Client: The target is a DUF385 domain-containing protein from Streptomyces.

Target sequence: MSGRADTVDDWKPPPVAIARAANRIVRPLLMSPLHVLVSRRLMLLEYTGRRTGTRYRIPVAYRPWGDDCDEILATSVGTGWPVNLRGGRPVRLRLRGRWRTAEPRVVEDPAQVADLLGDLAGRQGPGAVAALRVGLPGDRQPTRDELLLAGSRVRVGRFRITG

Starting binder: GLEELKREEEFLERVLRKAKREEKEIAKPAKEIRKEYYEVVKMKKRGEISQEEFNAFNERWFKIMMKKVQAAALREGAEEQLKIVRERRRRAR

Backbone model:
Amino acid sequence: MSGRADTVDDWKPPPVAIARAANRIVRPLLMSPLHVLVSRRLMLLEYTGRRTGTRYRIPVAYRPWGDDCDEILATSVGTGWPVNLRGGRPVRLRLRGRWRTAEPRVVEDPAQVADLLGDLAGRQGPGAVAALRVGLPGDRQPTRDELLLAGSRVRVGRFRITG
Amino acid sequence: GLEELKREEEFLERVLRKAKREEKEIAKPAKEIRKEYYEVVKMKKRGEISQEEFNAFNERWFKIMMKKVQAAALREGAEEQLKIVRERRRRAR
Repeated sequence: MSGRADTVDDWKPPPVAIARAANRIVRPLLMSPLHVLVSRRLMLLEYTGRRTGTRYRIPVAYRPWGDDCDEILATSVGTGWPVNLRGGRPVRLRLRGRWRTAEPRVVEDPAQVADLLGDLAGRQGPGAVAALRVGLPGDRQPTRDELLLAGSRVRVGRFRITG
Repeated sequence: GLEELKREEEFLERVLRKAKREEKEIAKPAKEIRKEYYEVVKMKKRGEISQEEFNAFNERWFKIMMKKVQAAALREGAEEQLKIVRERRRRAR
């Protein structure tokens, strides 16, 4: 019952429905010249499913990271791509209209996720963390308790750009 | 029970109607802002608008696209949940 809507306006779709709608609407934009409208915040992550061998191309929110902007941070709430990336096998990212190769590192420890999100909020502002859609405020710095709560629900992919 | 399933079905049918209405309502703004984009890109290349003005336009379009995704997700989510609820009702008699 927790999280169930009492009114039509409060009902939230399952995450898989959000993912399917994003794939249908956003993925074509990211593959086209119109990508500039969304590609500052969204990328395509291309990976192979471990069990199925299926190649997936999914829209994911991201932020540039690293001292030379040679990394990408992306978040997952309730989706399965982090599990498929635990082995560190290279993936492809569609970043601002170009395909790039990246080596993923998945961060799943809640305290480590909280540290990363806090660092992101400090370095790029709370709006940057809000753009990752993890339930943190965009108009102020998150508290440590808020960061730990987000870290308990969120996995982070660190993607080092290699080509 | 069966009564809860009936209430859930009726609720999801209301969600579905709302989602379809929202999809219809966002369709025209989405079409119009796509047309405006071509002019805005030309103006930006000609230096007729600043980077900040271009970014503001992109924020408007991003907002519209996210509303479109949300409405589609509501419709698809409600449709899928209705299938599940209706199947459960058939089994429960």

Consultant: All structures and effects on binding discussed here are computed, and none has been tested experimentally.

Client: What does N58G+A72G, in the binder's second helix, do?

Consultant: The modelled interaction gets weaker, so the start remains the incumbent. Position 58 stays marginal, while G72 gives up alanine's light contact with target A21, R24 and I25. Binder Y37 also loses target V36 and L37. Glycine's flexibility may loosen the helix.

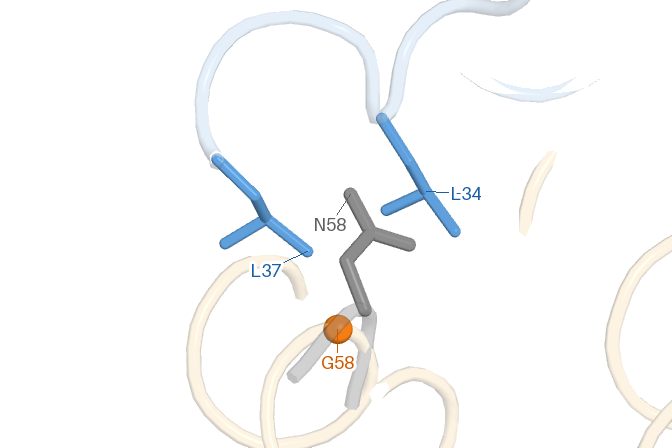
N58G near target L34 and L37, with the old binder laid onto the new pose; the old side chain is gray, the new one orange and target residues blue. Throughout, dashed lines are the polar contacts of just the one model drawn; a bond that most other predictions lack is treated as absent in the text.

Client: What about R14Y+Y37W+N55D+A78Y?

Consultant: The predicted effect is strongly negative, and no reliable complex emerges. Binder Y37, in the first helix, lies against target L34, V36 and L37; the other edited positions only graze the target. Tryptophan may crowd that patch, but its share is unclear.

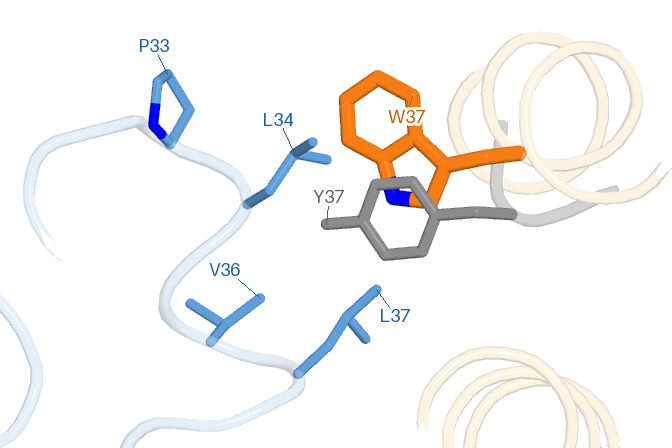
Y37W beside target P33, L34, V36 and L37.

Client: And Y37F+F62D+Q70L+L74W?

Consultant: This is computed to be highly unfavorable, leaving the binder's placement uncertain. In the incumbent, F62 rests against target V38, R41 and L42, and L74 against target W11 and P13. Burying aspartate at 62 could be costly, though any of the edits may contribute.

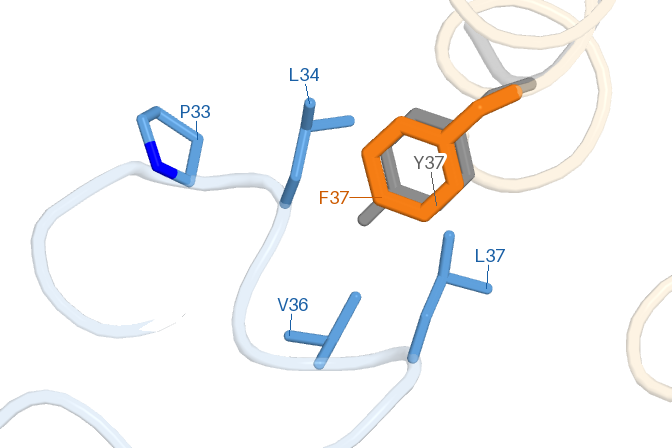
Y37F beside target P33, L34, V36 and L37.

Client: How does F11S+N58V+E59T+F62Y fare?

Consultant: The modelled interaction gets much weaker, with no dependable arrangement to inspect. The mutant removes the F11 ring that meets target T7, V8 and W11, and the E59 charge that pairs with target R41. Either loss might matter.

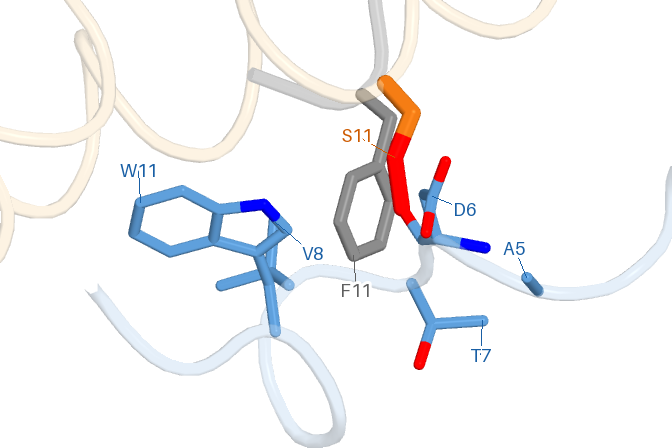
F11S with target A5, D6, T7, V8 and W11.

Client: What happens with R14T+E76I?

Consultant: The predicted effect is large and negative, and the binder cannot be placed reliably. Binder R14 only brushes target V8, whereas E76 forms a salt bridge with target R24. Isoleucine cannot supply that charge, making it the likelier cause.

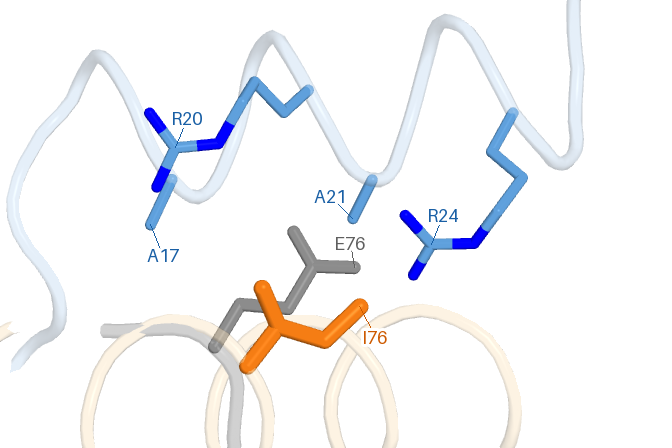
E76I near target A17, R20, A21 and R24, with the mutant laid onto the earlier design's pose.

Client: What about E59D+W61F, both in the second helix?

Consultant: The modelled interaction gets stronger, and this mutant becomes the incumbent. Where E59 pairs with target R41, D59 pairs with both R40 and R41. F61 keeps tryptophan's contact with target L37 and adds V38. The smaller side chains may fit better where this hydrophobic patch meets a basic loop, though neither edit is isolated.

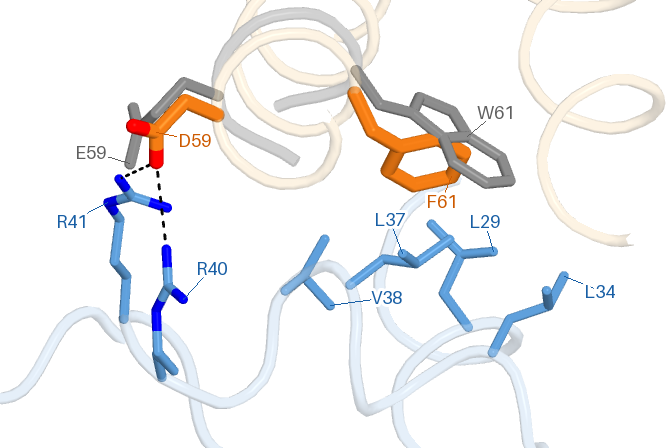
W61F and E59D with target L29, L34, L37, V38, R40 and R41.

Client: On that background, what does Y37I+M65F+A72L+A73I do?

Consultant: It is computed to be favorable, and all four edits carry forward. M65 meets target L29, while F65 spans I25, V26, L29 and V38. I73 retains alanine's contacts with target P13 and I18 and adds A17 and A21. Larger nonpolar groups plausibly cover this hydrophobic helix face better.

L72 stays peripheral, and I37 keeps only target L37. Elsewhere, binder F54, N55 and Q81 pick up target V36, R40 and P14 respectively, while binder F57 and F61 lose some packing. No single edit can take the credit.

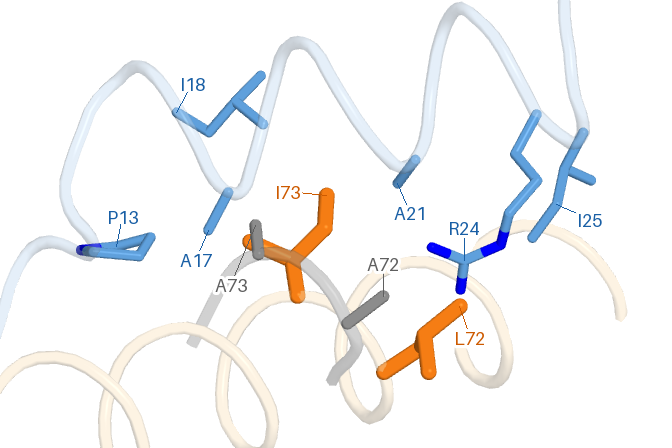
A73I and A72L with target P13, A17, I18, A21, R24 and I25.

Client: How about V15L+E76K?

Consultant: The modelled interaction becomes far weaker. The incumbent's E76 bridges to target R20 and R24; lysine instead puts a positive charge near R24, suggesting repulsion. In the first helix, L15 keeps target W11 but loses valine's contact with V8, which may add to the cost.

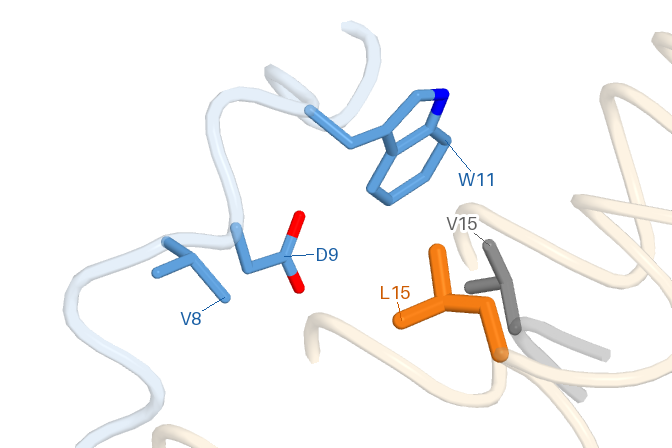
V15L with target V8, D9 and W11.

Client: And Q70D alone?

Consultant: The predicted effect is about neutral, so the incumbent stays. Binder Q70 has no lasting partner, while D70 forms a salt bridge with target R133; binder L74 meanwhile loses target P13. A new ion pair may do little more than repay the cost of shedding water.

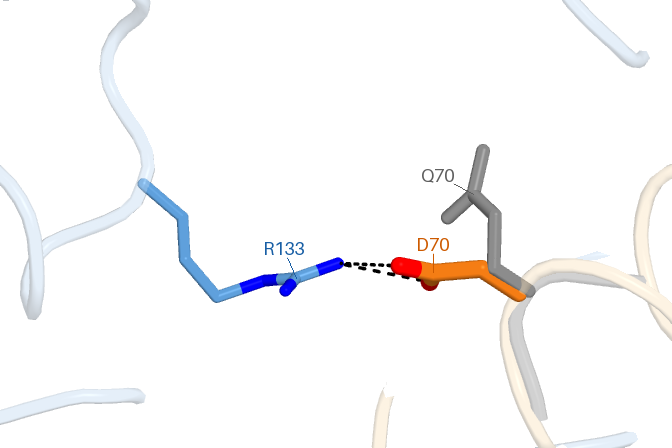
Q70D with target R133.

Client: What does N58S do?

Consultant: The predicted effect is positive, and S58 joins the incumbent. Serine keeps asparagine's contact with target L37 and adds a hydrogen bond to target R40. Binder F57 regains target L37, and F61 regains target V38. The gain belongs to this edit, perhaps because a small hydroxyl side chain can bond while letting neighboring rings settle.

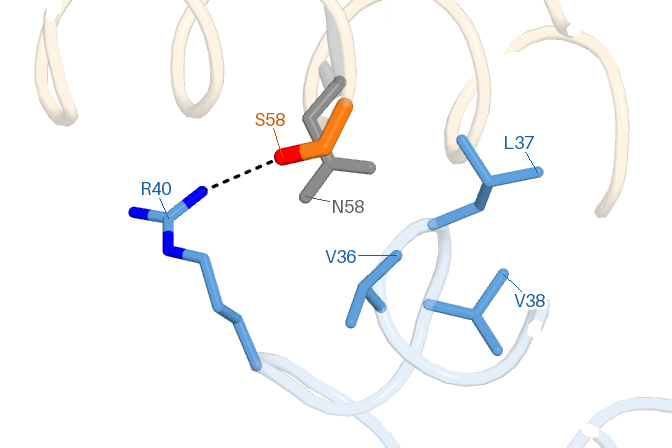
N58S with target V36, L37, V38 and R40.

Client: What about E8A, in the first helix?

Consultant: The modelled interaction is essentially unchanged, and the edit is not kept. Binder E8 only skims target M1, and alanine has no persistent contact, so little seems at stake.

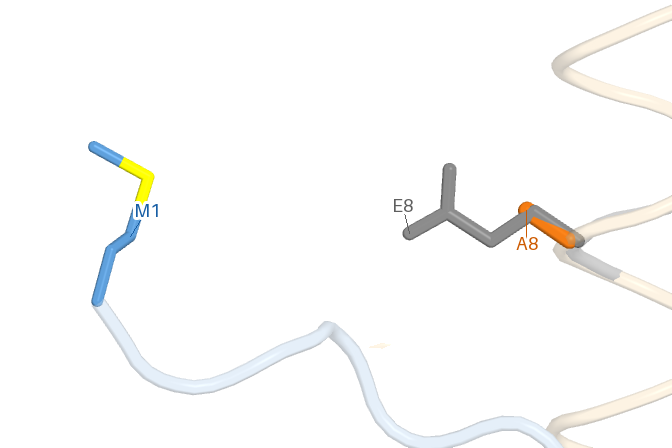
E8A with target M1.

Client: How does R14Y+F62V+V69L+E76D compare?

Consultant: It is computed to be unfavorable. Y14 sits more firmly against target V8, and L69 against target I25 and V26. However, V62 keeps only target V38, losing the ring's contacts with R41 and L42, and binder F65 loses target V38. D76 retains target R20 and meets A17 but loses R24. Shrinking position 62 is a plausible cause.

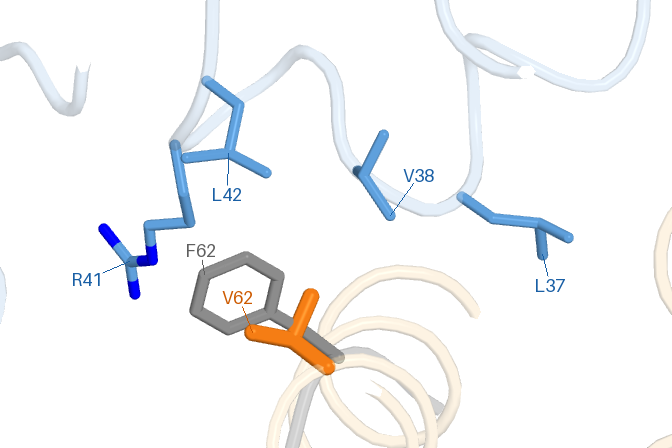
F62V with target L37, V38, R41 and L42.

Client: And E76D by itself?

Consultant: The predicted effect is roughly neutral, and E76 stays. Aspartate holds the salt bridge to target R20 without the one to R24. Either acid therefore seems adequate, which points to the other edits, or their combination, in the previous mutant.

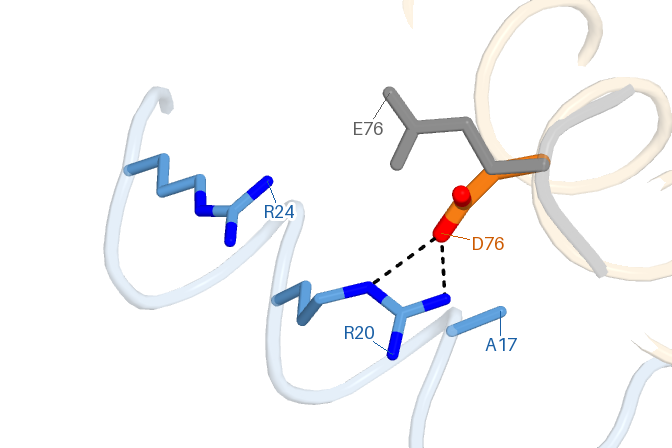
E76D with target A17, R20 and R24.

Client: What happens with F57Y?

Consultant: The modelled interaction stays about level, so F57 remains. Both rings lie against target L37, and the added hydroxyl gains no evident partner.

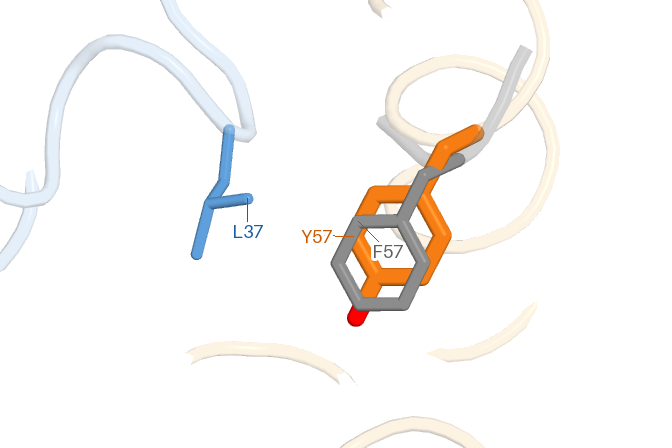
F57Y with target L37.

Client: What about F11T+I37V+S58M+F65M?

Consultant: That is computed to be very unfavorable, with no trustworthy bound structure. It removes the F11 ring from target A5, T7, V8 and W11, and the F65 ring from the patch around target L29. It also shortens binder I37 and removes the hydroxyl bonding to target R40. These losses may compound, but cannot be separated.

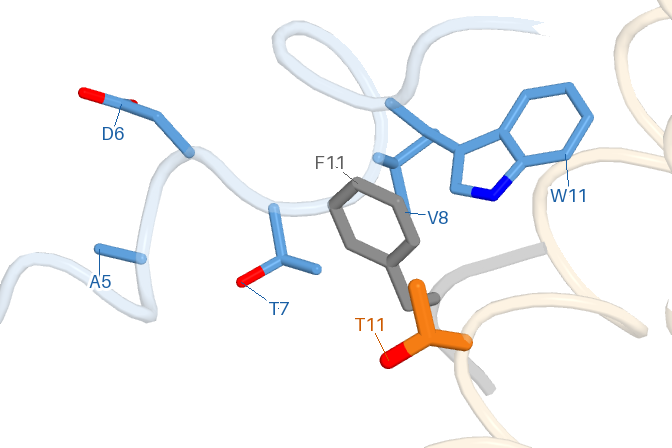
F11T with target A5, D6, T7, V8 and W11.

Client: How does L74I do?

Consultant: Little change is predicted, and the incumbent keeps L74. Both isomers contact target W11 and P13, so either branching pattern seems tolerated. Binder A78 also settles against target W11, without evident benefit.

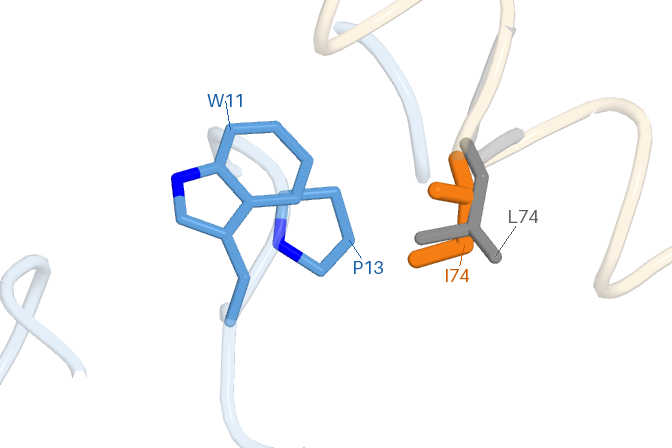
L74I with target W11 and P13.

Client: And F65V+L72W?

Consultant: The modelled interaction gets weaker. W72 lies across target R20, A21, R24 and I25, where leucine only grazes R24 and I25. But V65 trades phenylalanine's broad coverage for a glancing contact with target L29, and binder E76 loses its bridge to target R24. The added contact at 72 apparently cannot offset those losses.

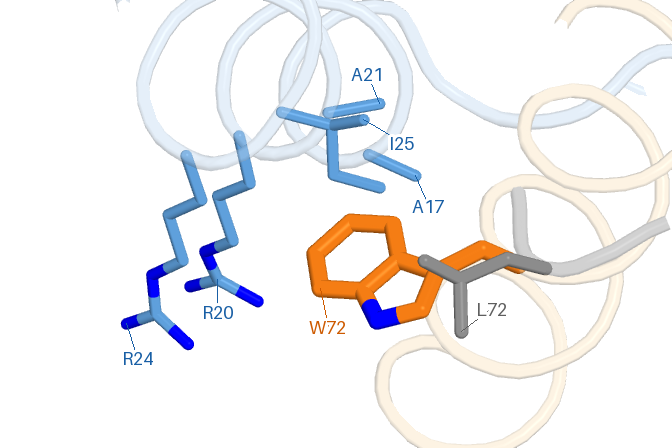
L72W with target A17, R20, A21, R24 and I25.

Client: Which design ranks best overall?

Consultant: The incumbent carrying Y37I+N58S+E59D+W61F+M65F+A72L+A73I. Its modelled interaction is far stronger than the start's, and its interface is predicted with confidence.

Its sequence: GLEELKREEEFLERVLRKAKREEKEIAKPAKEIRKEIYEVVKMKKRGEISQEEFNAFSDRFFKIFMKKVQALILREGAEEQLKIVRERRRRAR

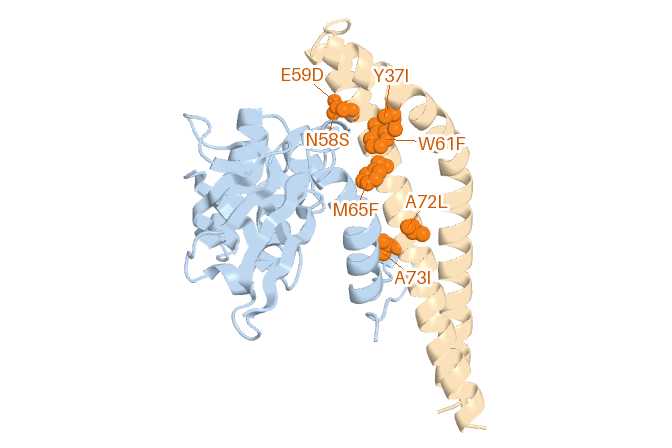
The whole final complex, with the target pale blue, the binder pale orange and side chains that differ from the start as orange spheres.

Client: What does this target want from a binder?

Consultant: The predictions favor a broad hydrophobic face with acids placed beside the target's arginines. On the binder's second helix, that means phenylalanines at 61, 62 and 65 covering target I25, V26, L29, L37, V38 and L42, with another ring at 57 against target L37. Branched nonpolar residues suit 73 and 74, around target W11, P13 and I18. On the first helix, F11, L12 and V15 gather around target W11, and K18 pairs with target D9.

For polar contacts, they favor serine at 58 bonding to target R40, aspartate at 59 beside target R40 and R41, and either acid at 76 near target R20. Only the serine's benefit is isolated; the other gains come from grouped edits.

They argue against replacing the rings at 11, 62 or 65 with smaller side chains, putting a nonpolar or positive residue at 76, or introducing glycines into the second helix, although each warning rests on combined edits. An added contact, such as a salt bridge from binder position 70, does not necessarily strengthen predicted binding.